Editing a nanobody against a RelE/ParE family toxin

A protein surface that mixes charged and nonpolar side chains poses a chemical problem: a binder must cover the nonpolar groups while compensating any charges it takes out of water. The target here, a type II toxin-antitoxin system RelE/ParE family toxin from Paratractidigestivibacter sp., presented such a surface to a nanobody. All structures were models, and computation alone decided whether an edit strengthened, weakened or maintained binding.

Target sequence: MACKVFESLEARRDLWGTLEYLESVDETGKVVRDLAAGYKAFKQNVEKFPEMYPYSTEPRLCACGCRRARAGKYIVLYKYESGEVKVAHLFHQAQDYAKLV

Starting nanobody: EVQLVESGGGLVQAGDSLRLSCTASGRTSGVYLMAWFRQAPGKEREFVSVIDLEDGATDYADSVRGRFSISADSAKNTVYLQMNSLKPEDTAVYYCAVPRDYDDDDDDDDDDSFHWGQGTQVTVSS

In silico complex, binder last:
């Protein structure tokens, strides 16, 4: 049974800002397509299996119940609480994203 | 196309152990996460365990936590599920799965976001 996926204002801002930036700098379009396809796959997967992605390895995020998935070279942070998936942020895997949240 | 082959299922007694294997072959570039699911007769397929092949992070469904252990041999594109202290309620077909290849932009109007193996039967008698 699929659960609801809610995207926070921050998550939507992260995603659209990243896509817009990548479209401006990625002449091949591959990075944009990888992110878009990966994020679509993440949402489809987590609707059916909200607990399939591991908790963050960052201790503070793990203690808060944050899970993480990969979409292209980006990390999607989300929580699964009260039967709902709440997407919190999207960061490049090389960022020190634990300090930014 | 990635191909997944599960093995190691069988009939065992409650309290026994089994070790399942899943080997990925074909187009395996981009495979970063391998998971085990299971489906008992008349029930929906449920998550069992996952391993991230890039950093080794693992997780488990609550029903198997402490009894099952997932590991990987990335040189062989193989993951293992060690199942200890098996119970009759663990009886199911166990499936290996990987997320669809996100850099393969073929027709993906399909609702299924995973590539699935054929499954291996595990039967635990009381």

Residues were numbered sequentially along each chain, without an antibody numbering scheme. The site comprised a helical face from K30 to K48, a loop containing F49, M52, Y53 and P54, and a basic strand carrying R67, R68 and R70. Each round edited the binder's working design, the best so far, and was compared against it.

Applied to the starting nanobody, V50I was predicted to be detrimental to binding. V50, in CDR2, had only grazed target M52 and P54. Isoleucine's extra carbon may have fitted poorly there, but the variant gave no reliable pose in which to check, and it was dropped.

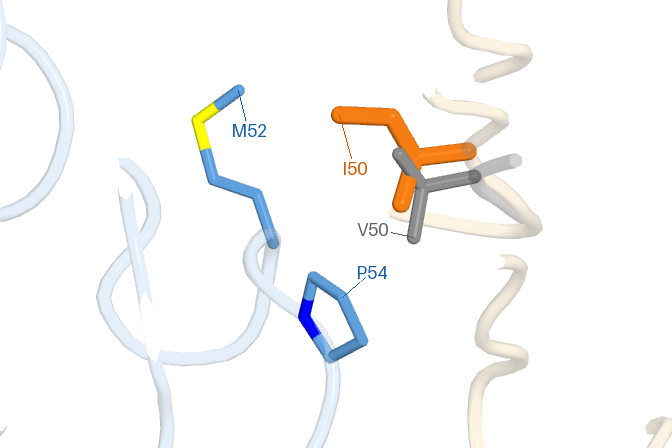
V50I beside target M52 and P54, with the old side chain gray, the new one orange and target residues blue. These views use one predicted model apiece and draw its polar contacts as dashes; the description keeps to bonds found in a majority of the models.

The next round considered D52F, also in CDR2, which worsened predicted binding. The aspartate had formed salt bridges with target R68 and R70. No dependable pose emerged, but replacing a small anion with a bulky neutral ring plausibly left those arginines less well compensated. D52 stayed.

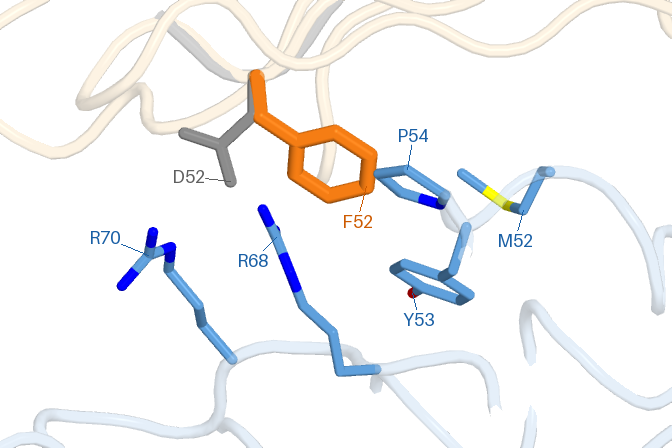
D52F, with the variant laid onto the earlier pose, near target M52, Y53, P54, R68 and R70.

Bearing Y32F in CDR1, the binder was expected to bind less strongly. Y32 had rested against target R70 and hydrogen-bonded to its backbone. Phenylalanine lacks the hydroxyl, so it perhaps gave up that bond with nothing in exchange, although its placement was too uncertain to tell. The edit was discarded.

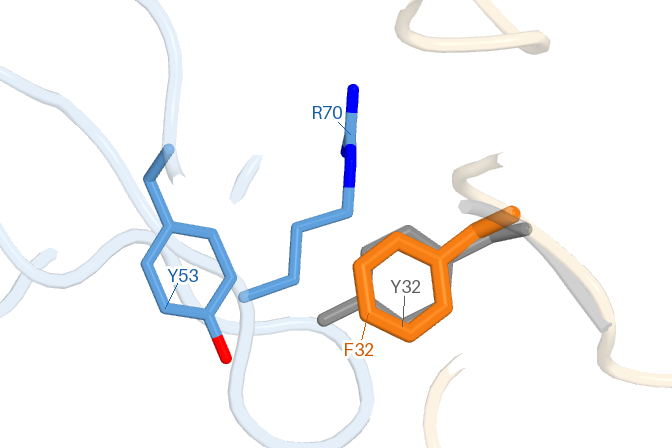
Y32F beside target Y53 and R70.

L33P/Y102F, compared with the working design, produced looser modelled binding and was set aside. L33, in CDR1, had packed against target Y53, and Y102, in CDR3, against helical D34, A37 and G38. Proline restricts the backbone and phenylalanine removes a polar tip, but neither edit could be singled out, and the pose was again unreliable.

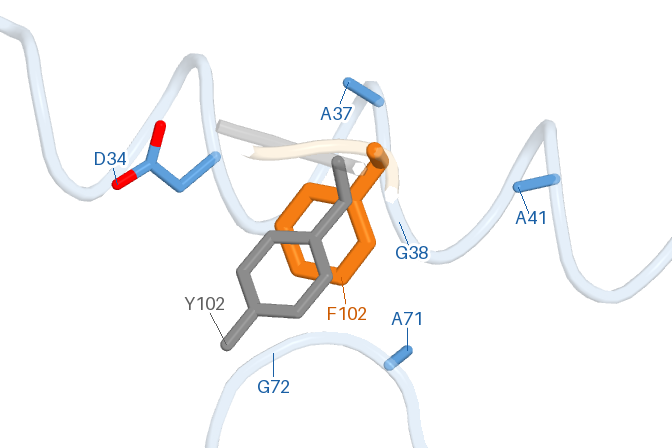
Y102F near target D34, A37, G38, A41, A71 and G72.

Given V50T/D101Y, predicted binding rose, and the pair entered the working design. Threonine, close to valine in size but bearing a hydroxyl, packed on target M52 and hydrogen-bonded to its backbone. In CDR3, D101 had lacked a steady contact, and Y101 merely brushed target D34 and A37. The hydrogen bond was an appealing explanation, though the edits were never separated.

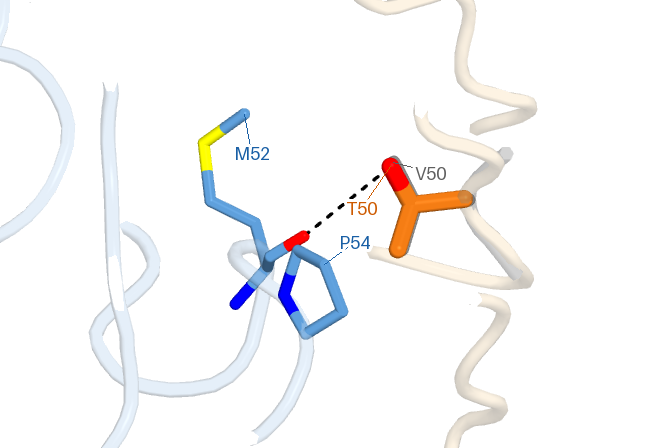
V50T beside target M52 and P54.

For Y32D/T58A, the computed result was roughly equivalent binding, and neither edit was kept. D32 lost the hydrogen bond to the backbone of target R70 but still lay against that residue, while CDR2 position 58 skimmed target P54 both before and after. The hydrogen bond thus seemed dispensable in this setting, perhaps because a negative charge near the arginine compensated.

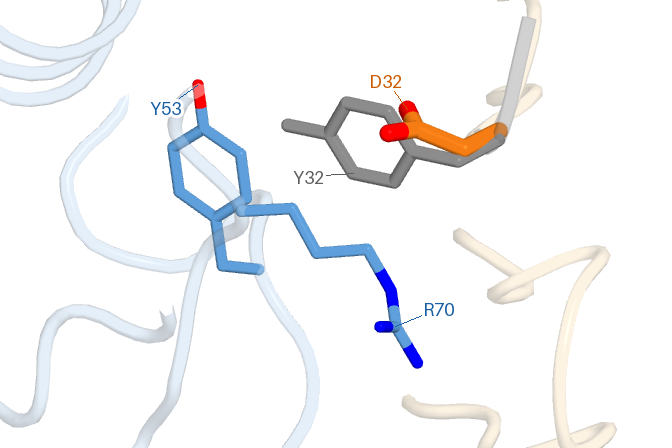
Y32D beside target Y53 and R70.

Applied to CDR3, S113P was predicted to be about neutral. Serine's hydrogen bond to target Q44 gave way to proline packing on Q44 and N45, and binder Y101 gained contact with target G38. The exchange appeared even, and serine remained.

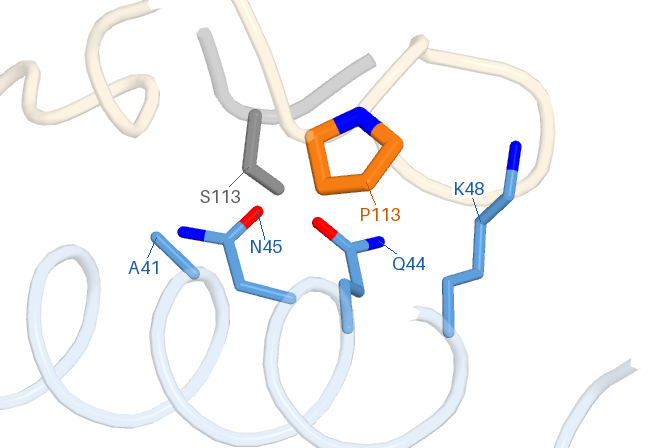
S113P near target A41, Q44, N45 and K48.

The following round considered Y32W, which greatly improved predicted binding and was adopted. Tryptophan gave up tyrosine's hydrogen bond to the target backbone but packed on Y53 and A69 as well as R70. Its broader ring probably helped by spanning the target's loop and strand. Elsewhere, binder F37 reached target M52 and S113 gained contacts with Q44 and N45, while D111 lost its backbone hydrogen bond to K48.

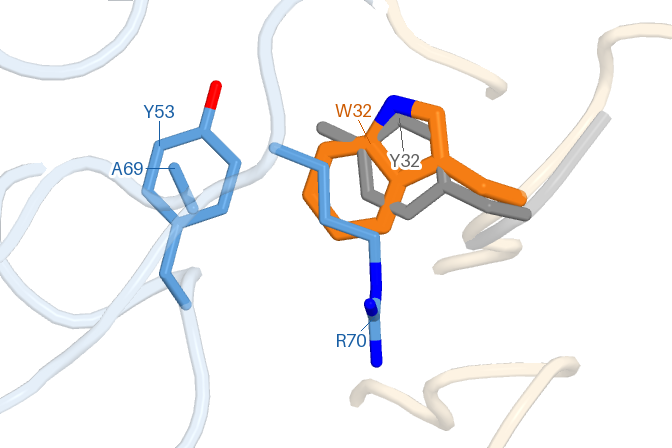
Y32W beside target Y53, A69 and R70.

Bearing D55T in CDR2, the binder was expected to bind more strongly, and the edit was carried forward. Aspartate's salt bridges to target R68 and R70 were replaced by threonine packing on R68. Binder E54 acquired a salt bridge to R68, and T50 and D52 settled against target P54, although D52 lost R70 and the new F37 contact lapsed. With D52 and E54 so close, another carboxylate may have been surplus, adding repulsion and a cost of shedding water.

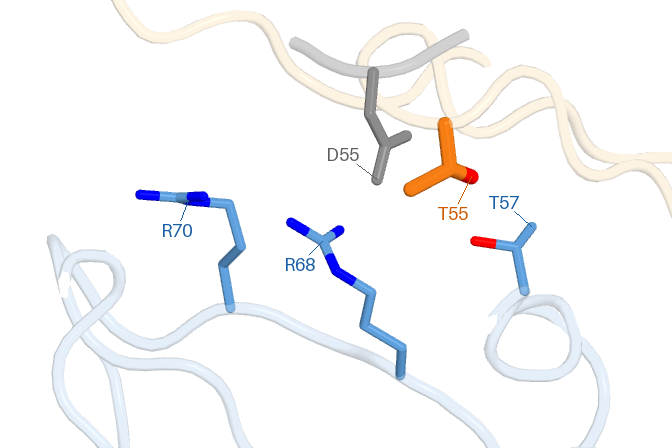
D55T near target T57, R68 and R70.

D104E in CDR3, compared with the working design, produced much the same modelled binding and was not retained. D104 had no steady partner, and the longer glutamate only just reached target K30 and D34, probably too glancingly to matter.

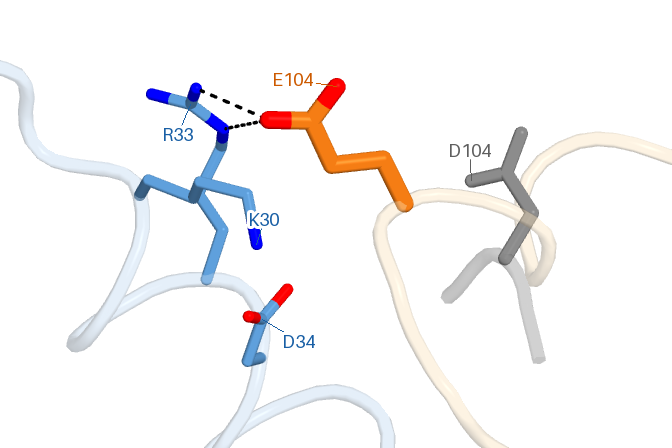
D104E, with the old binder laid onto the new pose, near target K30, R33 and D34.

Given T50Y, predicted binding dropped, so threonine stayed. Tyrosine packed on target M52, Y53 and P54, and binder W32, L33 and P99 gained contacts with that loop. However, the hydrogen bond to the M52 backbone disappeared, binder F47 left target E51, and E54 lost its R68 salt bridge and its packing on R70. Together with V50I, this suggested that extra bulk fitted poorly here.

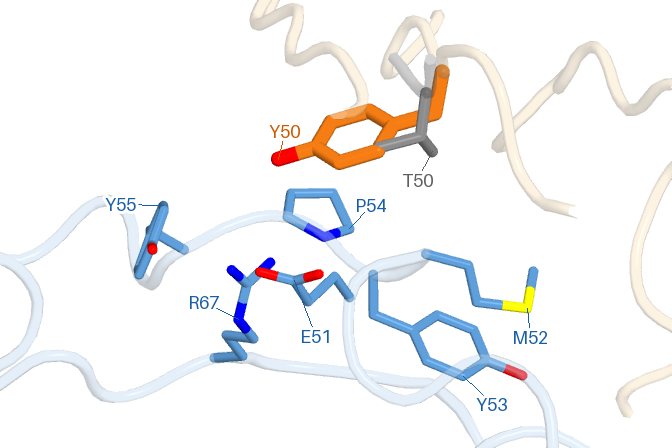
T50Y near target E51, M52, Y53, P54, Y55 and R67.

For T55Q, the computed result was approximately equivalent binding, and the edit was passed over. Glutamine kept the packing on target R68 and added packing and hydrogen bonds at T57. The contacts did not explain why this brought no gain, but the result fitted a preference for an uncharged polar residue.

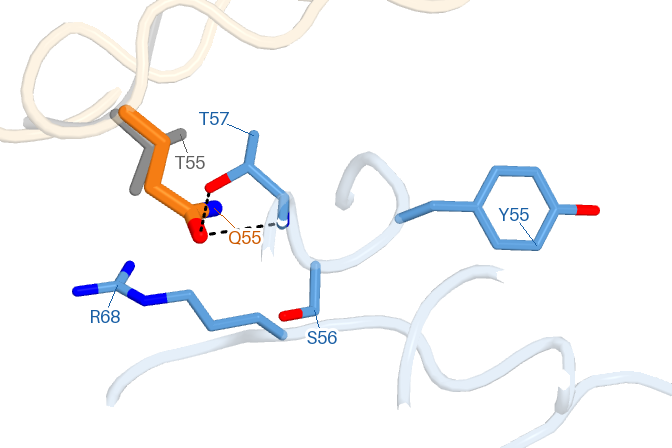
T55Q near target Y55, S56, T57 and R68.

Applied together, L33A/E54D were predicted to be severely detrimental and were rejected. Alanine still touched target Y53, though with less surface to offer. The shorter acid at position 54 kept the salt bridge to target R70 but lost its packing there and its bridge to R68, and binder F47 lost target E51. Either shortening, or both, could have been responsible.

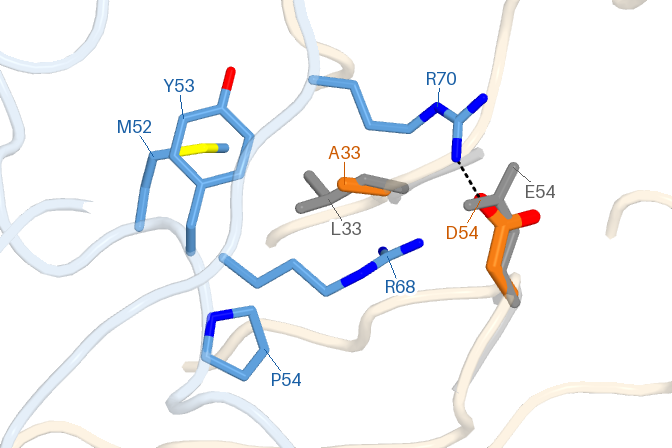
E54D and L33A near target M52, Y53, P54, R68 and R70.

Another round considered S113K, which left predicted binding about where it was and was not adopted. Lysine preserved the packing on target A41 and the backbone hydrogen bond to N45, and packed on Q44 where serine had hydrogen-bonded. Its charge found no salt-bridge partner.

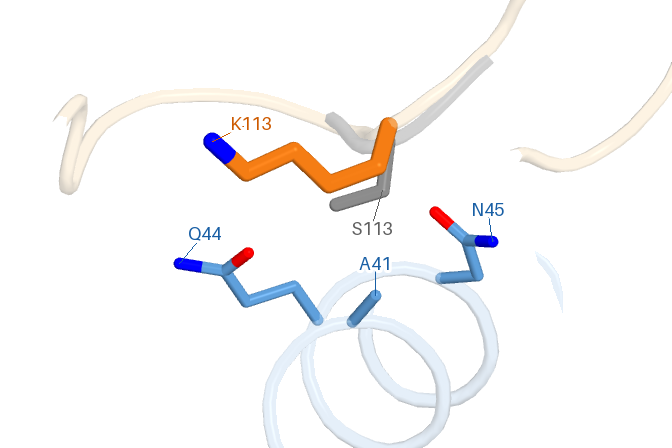
S113K beside target A41, Q44 and N45.

Bearing S113L, the binder was expected to bind with essentially unchanged strength, and serine again stayed. Leucine packed on target Q44 and N45 but lost serine's hydrogen bonds and its contact with A41. Packing and polar contacts seemed largely interchangeable at this position.

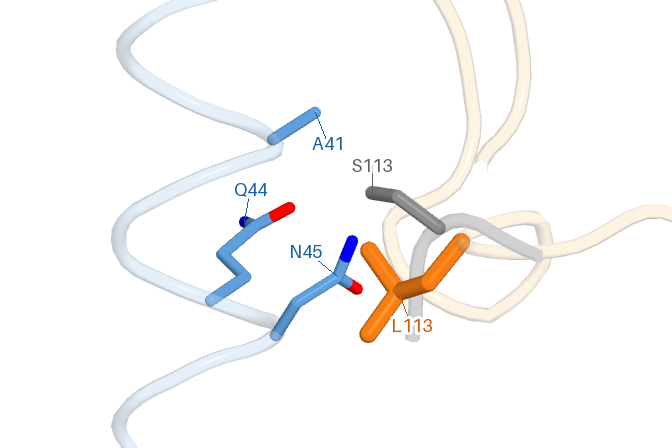
S113L beside target A41, Q44 and N45.

F114L in CDR3, compared with the working design, produced tighter modelled binding and was kept. Leucine packed on target N45, F49 and M52, just as phenylalanine had. Binder framework residues F37 and W116 regained contact with target M52 and F49, respectively, suggesting that the smaller side chain let its neighbors close in.

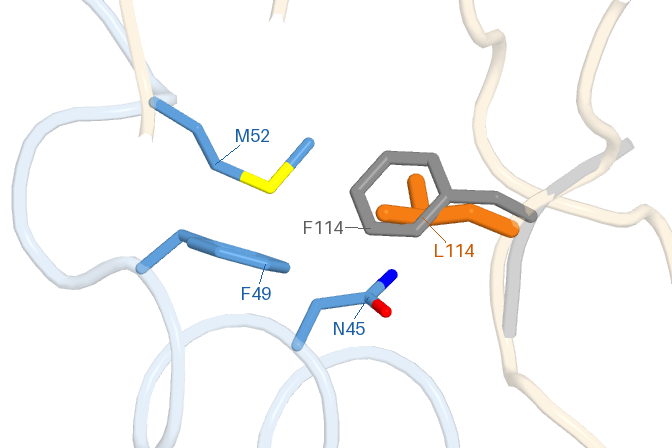
F114L beside target N45, F49 and M52.

The best design overall carried Y32W/V50T/D55T/D101Y/F114L. It had a confidently modelled interface and was predicted to bind far better than the starting nanobody.

Final sequence: EVQLVESGGGLVQAGDSLRLSCTASGRTSGVWLMAWFRQAPGKEREFVSTIDLETGATDYADSVRGRFSISADSAKNTVYLQMNSLKPEDTAVYYCAVPRYYDDDDDDDDDDSLHWGQGTQVTVSS

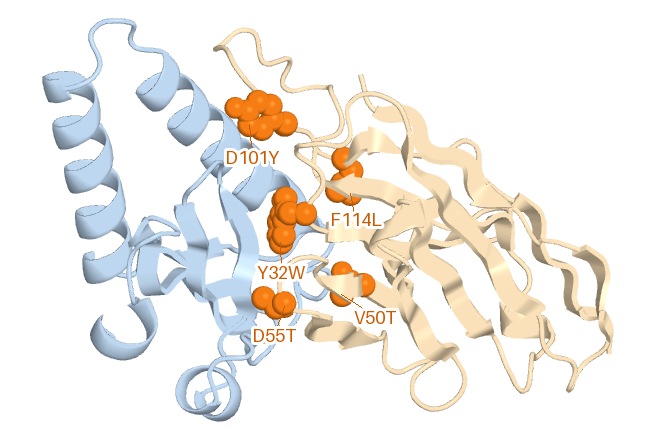
The final complex, with the target pale blue, the binder pale orange and side chains that differ from the start as orange spheres.

The predictions favored a binder that covered the target's loop with well-fitted side chains. Tryptophan at binder position 32 spanned target Y53, A69 and R70, and leucine at 114 lay against F49 and M52, supported by L33 and framework F37, F47 and W116. Small, polar threonine at 50, introduced together with D101Y, reached the M52 backbone. The target's arginine strand was met by binder D52, E54 and D59, with an uncharged polar residue preferred at 55. Along the helix, binder Y102 and S113 made contact, but 113 tolerated varied chemistry and lengthening the acid at 104 made little difference. The predictions argued against extra bulk at 50, phenylalanine at 32 or 52, a return to aspartate at 55, and the combinations L33P/Y102F and especially L33A/E54D.